# Designing a minibinder for a HicA family toxin

The target is a type II toxin-antitoxin system HicA family toxin from the Bacteroidota/Chlorobiota group.

Target sequence: MKTRKSKDIQKTLTKKGFVLNPDKDHHKYYCLEVNGKTQAIYTYFSHGKNDYGNALMTAMKKQLKFRDTDKAESYFDCPMSKEMYLEMLRENGDLKIDK

Starting binder sequence: MTAYQLIELAVRRDYPRLSPSSQEDVIDIAMMNYLEAAQEAAAAGDRELARSLRLVFQGEVASPADLGPKQGERVVRLIERIVRQSYREFAEDA

Co-folded model of the target and the binder:
């Protein structure tokens, strides 16, 4: 996975289906919501880290349920849209939403 | 204590030869795996474990022992397993 800025990752998550869940203190986490229903897909951000390298991005790829690095890179760089991401999750059986 | 503080202590204790930057990476991977474990507990219908993991994550308890002997021990063992798993993932992908 390419190294990315924390701000750019969070901007992508917000645009492509994730909702920030503000908790107490310093914890940030993003959960996927589809039609107002929270899915079992989320990830964590620390406050003190500006750059996410290969190991962290690979862990985040797994958290976001990507099975293919090229698709994960397309999610963050383009052209994978929110709708394409949700379709991938649906095809993989990762969504709780009824068909 | 929060899940972050517990994980940080475990990583620094168990992997002291890693650089501070590498330790922080393992900690962040472990936080991701912790959140996944909390969601898996909820999906499995283990509401006590799911609640326990949420409370520890948010710092709503002074320590895991405050969850009672059963759930406190489950959380401690889970964190230790998560930290080991997260180090393996870090080392494999580093």
């Amino acid at each position: 996975m390419k190294t990315r800025k924390s701000k750019d990752i969070q901007k992508t998550l917000t645009k492509k289906g994730f909702v920030l869940n503000p908790d107490k203190d310093h914890h940030k986490y993003y959960c996927l919501e589809v039609n107002g229903k929270t899915q079992a897909i989320y990830t964590y951000f620390s406050h003190g880290k500006n750059d996410y390298g290969n190991a962290l991005m690979t862990a985040m790829k797994k958290q976001l349920k990507f099975r293919d690095t090229d698709k994960a890179e397309s999610y963050f760089d383009c052209p994978m849209s929110k709708e394409m991401y949700l379709e991938m999750l649906r095809e993989n059986g990762d969504l709780k939403i009824d068909k | 204590m929060t899940a972050y503080q517990l994980i940080e202590l475990a990583v620094r204790r168990d992997y002291p030869r890693l650089s501070p930057s590498s330790q922080e990476d393992v900690i962040d991977i472990a936080m991701m795996n912790y959140l996944e474990a909390a969601q898996e507990a909820a999906a499995a219908g283990d509401r006590e474990l799911a609640r326990s993991l949420r409370l520890v994550f948010q710092g709503e308890v002074a320590s895991p022992a405050d969850l009672g002997p059963k759930q406190g021990e489950r959380v401690v063992r889970l964190i230790e397993r998560i930290v080991r798993q997260s180090y393996r993932e870090f080392a494999e992908d580093a």

Nothing here is measured in a laboratory: all structures and effects on binding are a model's predictions.

## Along the target's helical face

Problem 1. The starting binder is the first parent, the design to beat. Its Phe90 grazes target Ala55, while its Asp93 rests against target Ala55 and Thr58 and makes a backbone hydrogen bond with Asn54. What follows from mutating phenylalanine 90 to isoleucine and aspartate 93 to asparagine?

Solution. The pair is predicted to be harmless but brings no gain, so the parent stays. Ile90 has no lasting contact, Asn93 only brushes its three partners, and binder Met32 loses touch with target Met60. The two mutations' effects cannot be separated here.

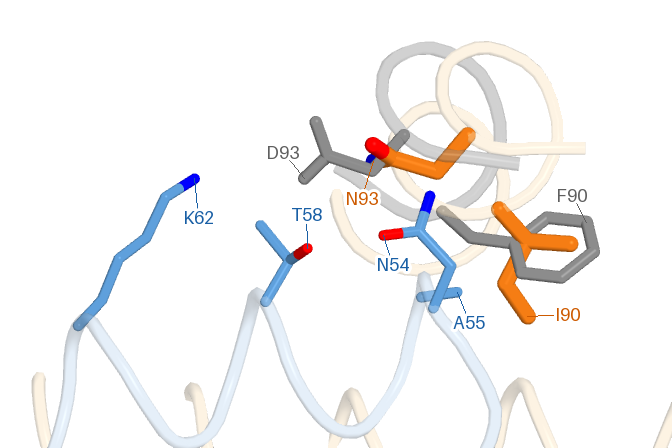
Phenylalanine 90 to isoleucine and aspartate 93 to asparagine, with old side chains gray, new ones orange, and target Asn54, Ala55, Thr58 and Lys62 blue. Dashes in these pictures mark polar contacts in a single prediction; only those that persist from model to model count as bonds in the text.

Problem 2. Binder Thr2 grazes target His27. Binder Met32 nestles against target Ala59, Met60 and Gln63, with a backbone hydrogen bond to the last. How does the design fare on changing threonine 2 to histidine and methionine 32 to valine?

Solution. The prediction is very harmful, and both are dropped. The model cannot place the binder reliably. Short, branched valine may lack methionine's reach and suits a helix less well, though His2 could share the blame.

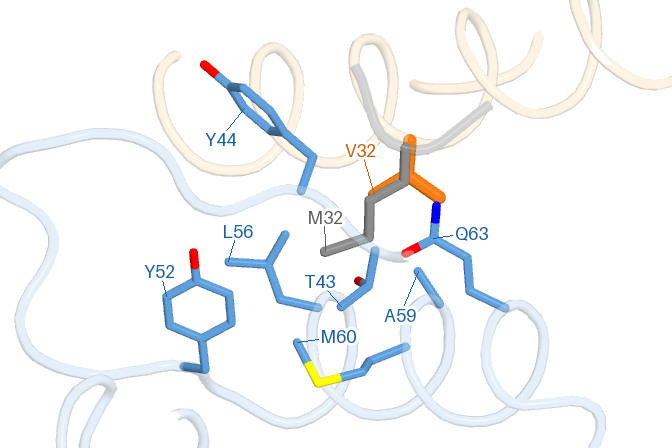
Methionine 32 to valine, near target Ala59, Met60 and Gln63.

Problem 3. Binder Glu36 hardly reaches target Gln63. What does glutamate 36 to leucine do?

Solution. It is predicted to be harmless, no more, and is not kept. Leu36 lies against target Lys62 and Gln63, while binder Asp93 loses its backbone hydrogen bond with target Asn54. Gain and loss may cancel.

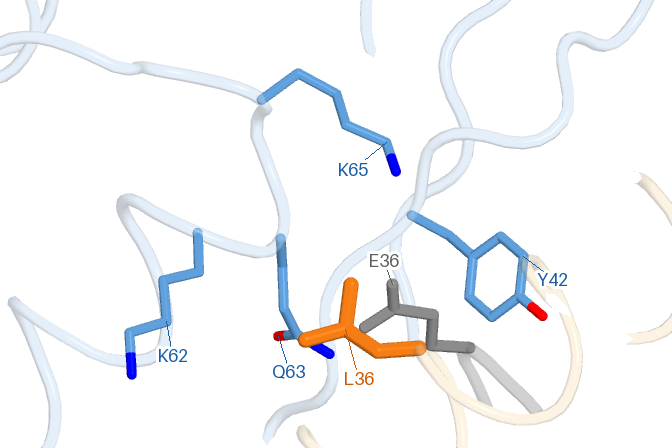
Glutamate 36 to leucine, beside target Lys62, Gln63 and Lys65.

## The binder's loop and middle helices

Problem 4. Binder loop residues Glu60 and Gly68 make no consistent contact with the target. What comes of glutamate 60 to glycine together with glycine 68 to alanine?

Solution. Predicted binding is about the same, and the parent stands. Neither new residue engages the target, which probably explains the tolerance.

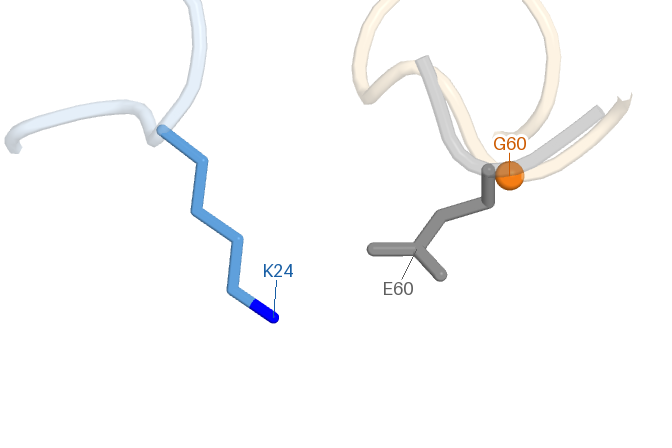
Glutamate 60 to glycine, with target Lys24.

Problem 5. What if the same non-contacting residue has its charge reversed, by mutating glutamate 60 to lysine?

Solution. This too is predicted to be neutral and is set aside. Lys60 finds no stable partner, so charge here appears to matter little.

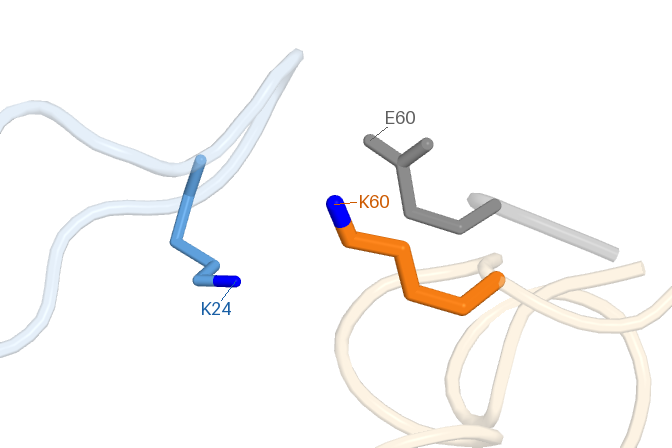
Glutamate 60 to lysine, with target Lys24.

Problem 6. Binder Met32, on helix 2, sits against target Ala59, Met60 and Gln63. What is the effect of methionine 32 to glutamine?

Solution. The mutation is predicted to be severely harmful and is rejected. No dependable bound arrangement emerges. Glutamine is about as long as methionine but ends in a polar amide, suggesting that this spot needs hydrophobic character.

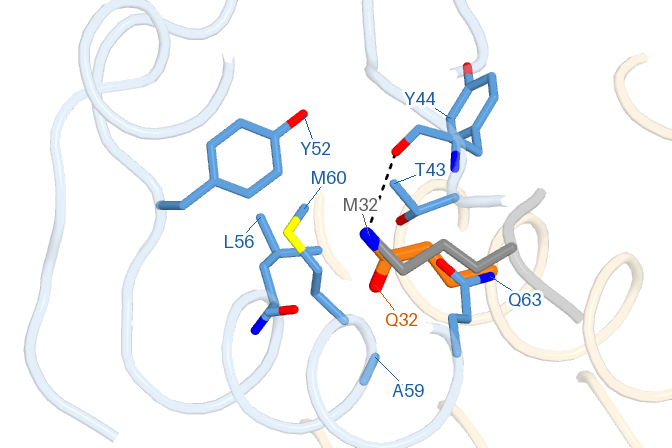
Methionine 32 to glutamine, among target Leu56, Ala59, Met60 and Gln63.

Problem 7. On binder helix 3, Gln58 skims target Asp25. How does glutamine 58 to arginine compare with the parent?

Solution. The two are level in the prediction, so the parent remains. Arginine could in principle pair with aspartate, but Arg58 holds no lasting contact. A nearby opposite charge does not guarantee a salt bridge.

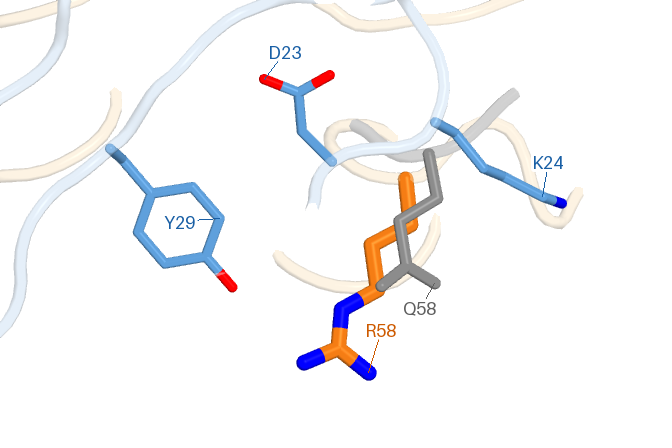
Glutamine 58 to arginine, with target Asp23, Lys24 and Tyr29.

## Around target Ser46 and Lys49

Problem 8. Binder Glu24 makes glancing contact with target Lys49. What would you expect from glutamate 24 to tyrosine?

Solution. The model finds it harmless, without benefit, and Glu24 stays. The ring also only skims Lys49, so neither side chain seems to contribute much in this parent.

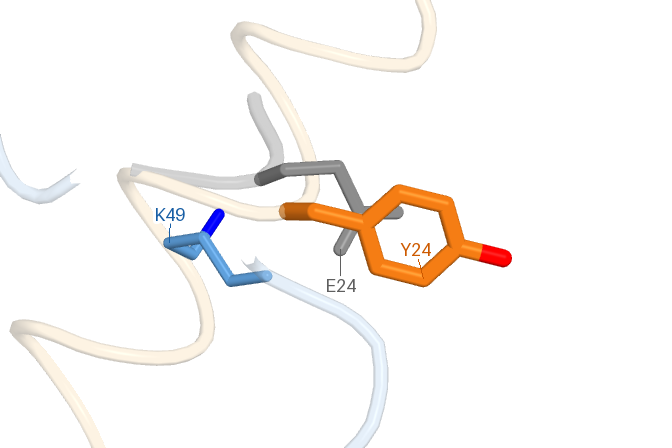
Glutamate 24 to tyrosine, beside target Lys49.

Problem 9. Binder Asp28 leans on target Tyr44 and Lys49, hydrogen-bonds to Ser46 and forms a salt bridge with Lys49. What happens on mutating aspartate 28 to isoleucine?

Solution. This is predicted to be very helpful, and the variant becomes the parent. Ile28 fits against target Ser46, Lys49 and Leu56, while binder Glu24 takes over the hydrogen bond to Ser46 and settles against Lys49. Isoleucine probably buries the leucine and the nonpolar stem of the lysine, with a neighbor supplying the polar partner.

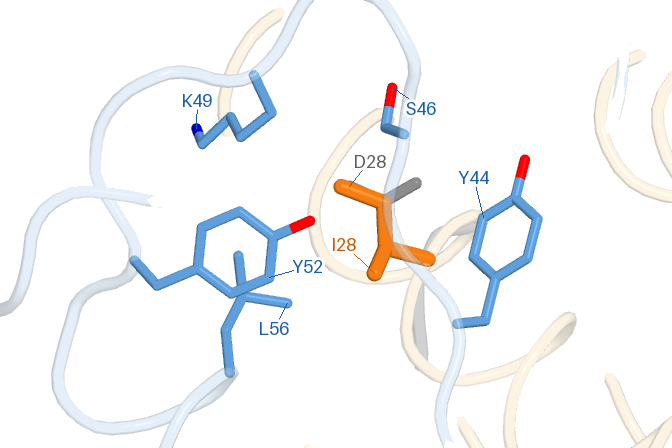
Aspartate 28 to isoleucine, among target Tyr44, Ser46, Lys49 and Leu56.

## Facing target Tyr42 and Gln63

Problem 10. In the parent, now carrying Ile28, Gln39 lies against target Ala40 and Tyr42. What does glutamine 39 to tyrosine bring?

Solution. Little changes in predicted binding, and the mutation is left behind. Tyr39 keeps only the Tyr42 contact. Binder Leu35 gains contact with target Tyr44, but binder Glu24 loses its bond to target Ser46, perhaps an even trade.

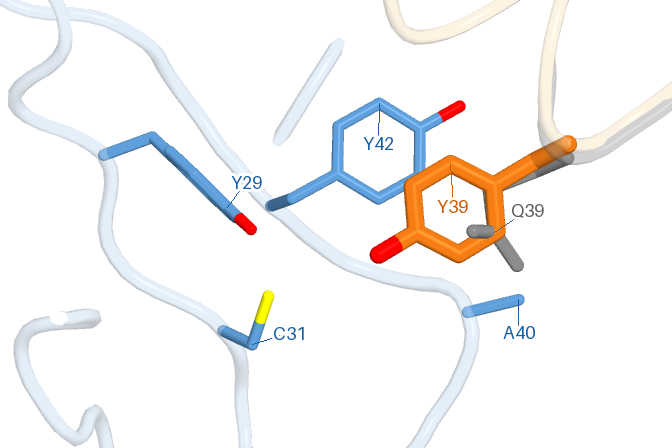
Glutamine 39 to tyrosine, near target Tyr29, Ala40 and Tyr42.

Problem 11. Binder Asn33 just reaches target Gln63. Does asparagine 33 to serine matter?

Solution. It is predicted to be harmless and does not displace the parent. Ser33 is just as marginal a partner for Gln63, which may be why. Elsewhere, binder Leu35 meets target Tyr44, and binder Glu89 loses a salt bridge with target Lys62.

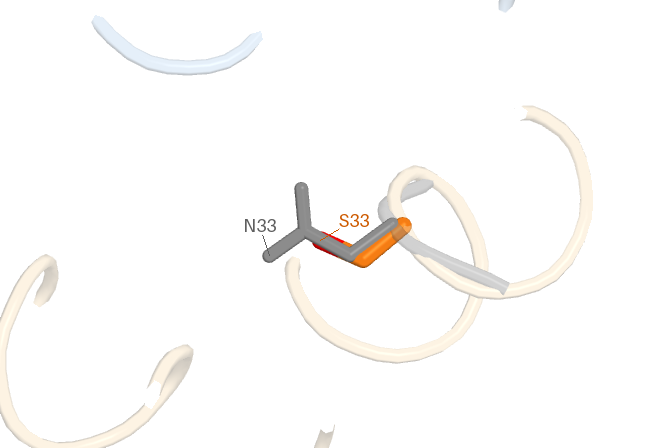
Asparagine 33 to serine, with no target residue near enough to draw.

Problem 12. Binder Met32 still contacts target Ala59, Met60 and Gln63. How does methionine 32 to arginine turn out?

Solution. A strongly harmful effect is predicted, so methionine stays. Arg32 lies against target Tyr42 and Gln63, abandoning Ala59, Met60 and the backbone hydrogen bond. Target Lys62 switches its salt bridge from binder Glu89 to Asp93, and binder Gln39 leaves target Ala40. The charged tip probably cannot occupy methionine's nonpolar site.

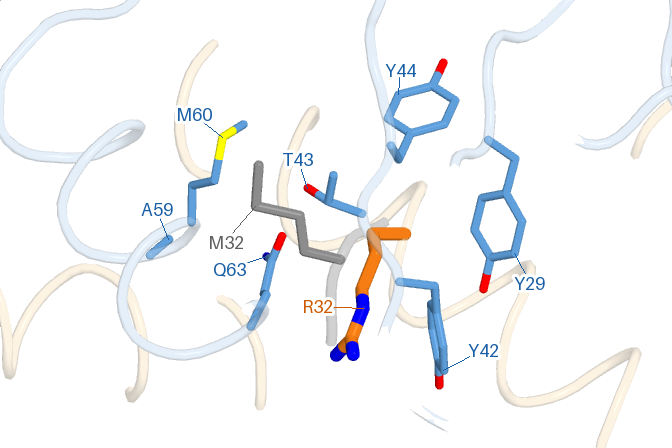
Methionine 32 to arginine, with target Tyr42, Ala59, Met60 and Gln63.

Problem 13. With those same Met32 contacts to start from, what does methionine 32 to glutamine do now that Ile28 is present?

Solution. It is predicted to be harmful, though less so than in round 6, and is discarded. Gln32 hydrogen-bonds to target Thr43 and touches Gln63, but gives up Ala59 and Met60. Ile28 may help hold the binder in place, yet the new bond apparently cannot replace hydrophobic packing.

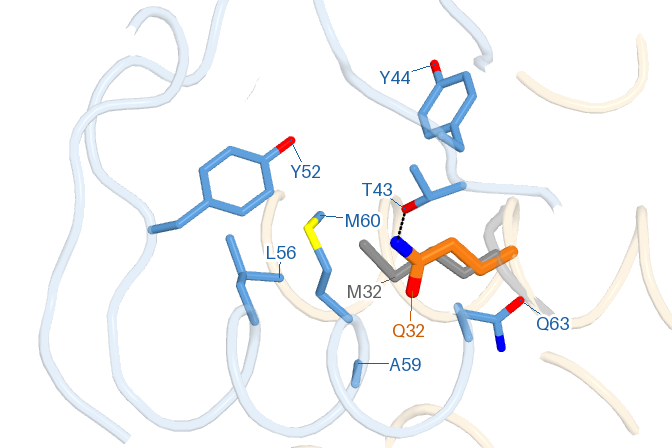
Methionine 32 to glutamine, with target Thr43, Ala59, Met60 and Gln63.

Problem 14. In this parent, Glu36 brushes target Lys65, and Ala42 has no regular partner. What results from glutamate 36 to serine plus alanine 42 to arginine?

Solution. Together they are predicted to be helpful, and both are carried forward. Ser36 hydrogen-bonds to target Gln63 and Arg42 grazes target Tyr42, although binder Glu89 loses its bridge to target Lys62. Either mutation, or both, could be responsible.

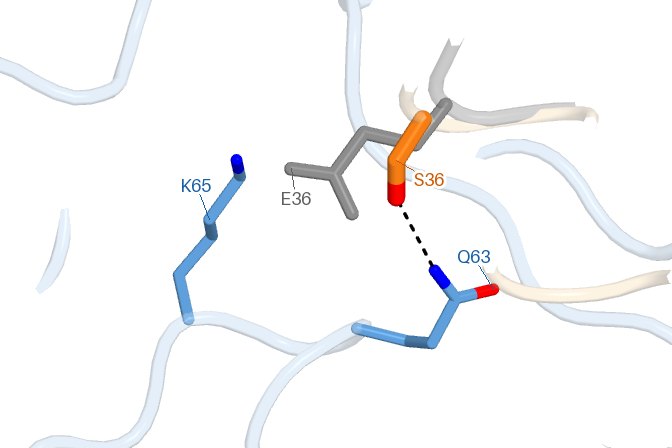
Glutamate 36 to serine, beside target Gln63 and Lys65.

## The later turns of helices 4 and 2

Problem 15. Binder Asp93 touches target Ala55 and Thr58 and shares a backbone hydrogen bond with Asn54. What does aspartate 93 to asparagine do alone?

Solution. The model predicts a helpful effect, giving a new parent. Asn93 retains those contacts and adds packing against Asn54, perhaps because a neutral amide is easier to bury than a charge. Round 1 shows no gain with this mutation, but there Phe90 is also replaced and the parent differs, so context seems to matter.

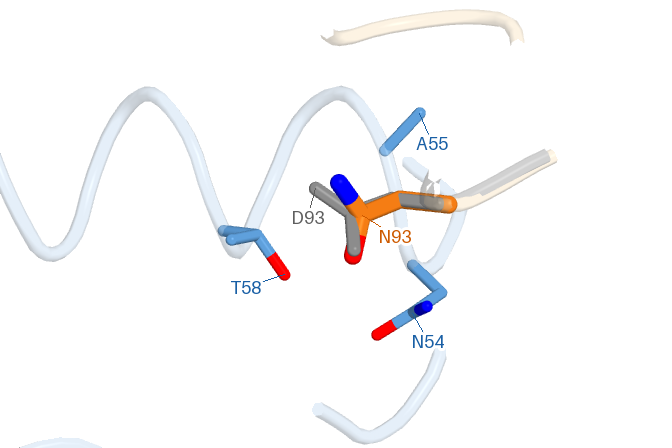
Aspartate 93 to asparagine, with target Asn54, Ala55 and Thr58.

Problem 16. Binder Ser36 hydrogen-bonds to target Gln63. What follows from serine 36 to alanine?

Solution. The swap is predicted to be neutral, and Ser36 is retained. Ala36 loses the bond and only skims Gln63. That bond is therefore unlikely to explain round 14, leaving the removal of glutamate or the arrival of Arg42 as candidates.

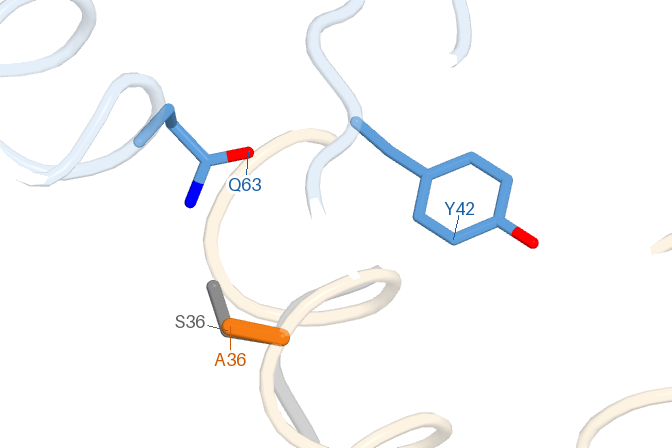
Serine 36 to alanine, near target Tyr42 and Gln63.

Problem 17. Binder Ala43 has no persistent contact with the target. How does alanine 43 to methionine fare?

Solution. It is predicted to be helpful and is kept. Met43 reaches target Lys96, and binder Arg42 forms a salt bridge with target Asp98. Binder Leu35 meets target Tyr29 and binder Phe57 gains a backbone hydrogen bond with target His27, while binder Gln39 leaves target Tyr42. The longer side chain plausibly extends the interface to the target's C-terminal tail.

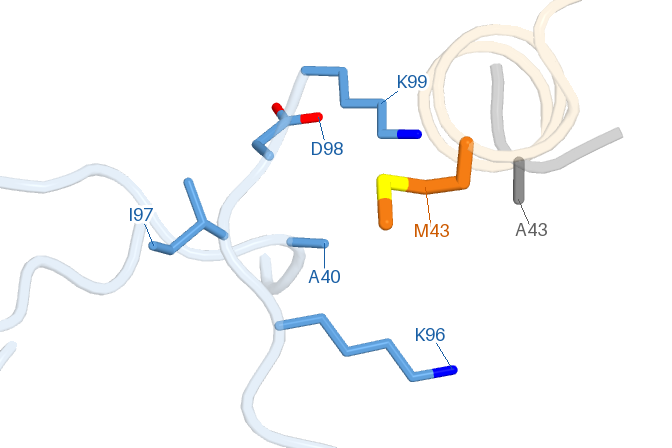
Alanine 43 to methionine, with target Lys96, Ile97 and Asp98.

## The whole interface

The best design combines aspartate 28 to isoleucine, glutamate 36 to serine, alanine 42 to arginine, alanine 43 to methionine and aspartate 93 to asparagine. It is predicted to be far better than the start, with a confidently modelled interface.

Final binder sequence: MTAYQLIELAVRRDYPRLSPSSQEDVIIIAMMNYLSAAQEARMAGDRELARSLRLVFQGEVASPADLGPKQGERVVRLIERIVRQSYREFAENA

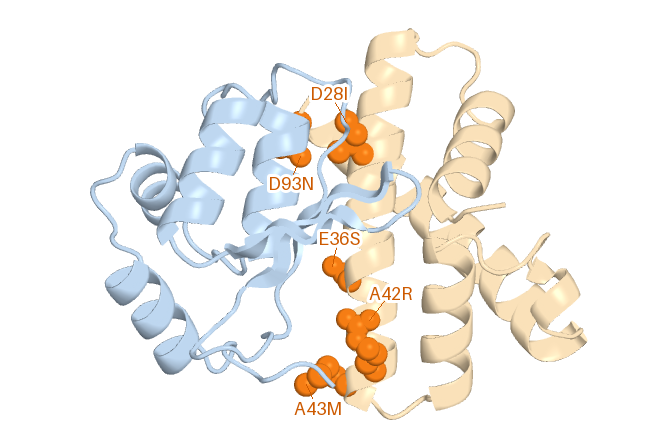
The final complex, with the target pale blue, the binder pale orange and side chains that differ from the start as orange spheres.

The predictions favor a hydrophobic face on binder helix 2. Met32 meets target Ala59, Met60 and Gln63, and nonpolar Ile28 covers target Leu56 and Lys49. Binder Ile29, Met31, Leu35 and Phe57 add packing, although no round tests them. Polar residues border this face: binder Ser21 and Asp25 pair with target Lys49, binder Glu24 with target Ser46, and binder Glu89 with target Lys62.

At the edges, the model prefers neutral Asn93 beside target Asn54, with binder Phe90 in place, and long, nonpolar Met43 against target Lys96, where neighboring binder Arg42 can pair with target Asp98. Serine and alanine serve about equally at binder position 36, and the mutations tried at 24, 33, 39, 58, 60 and 68 offer no predicted gain. Above all, the predictions argue against aspartate at binder position 28 and against a polar or charged replacement for Met32, with valine there also suspect.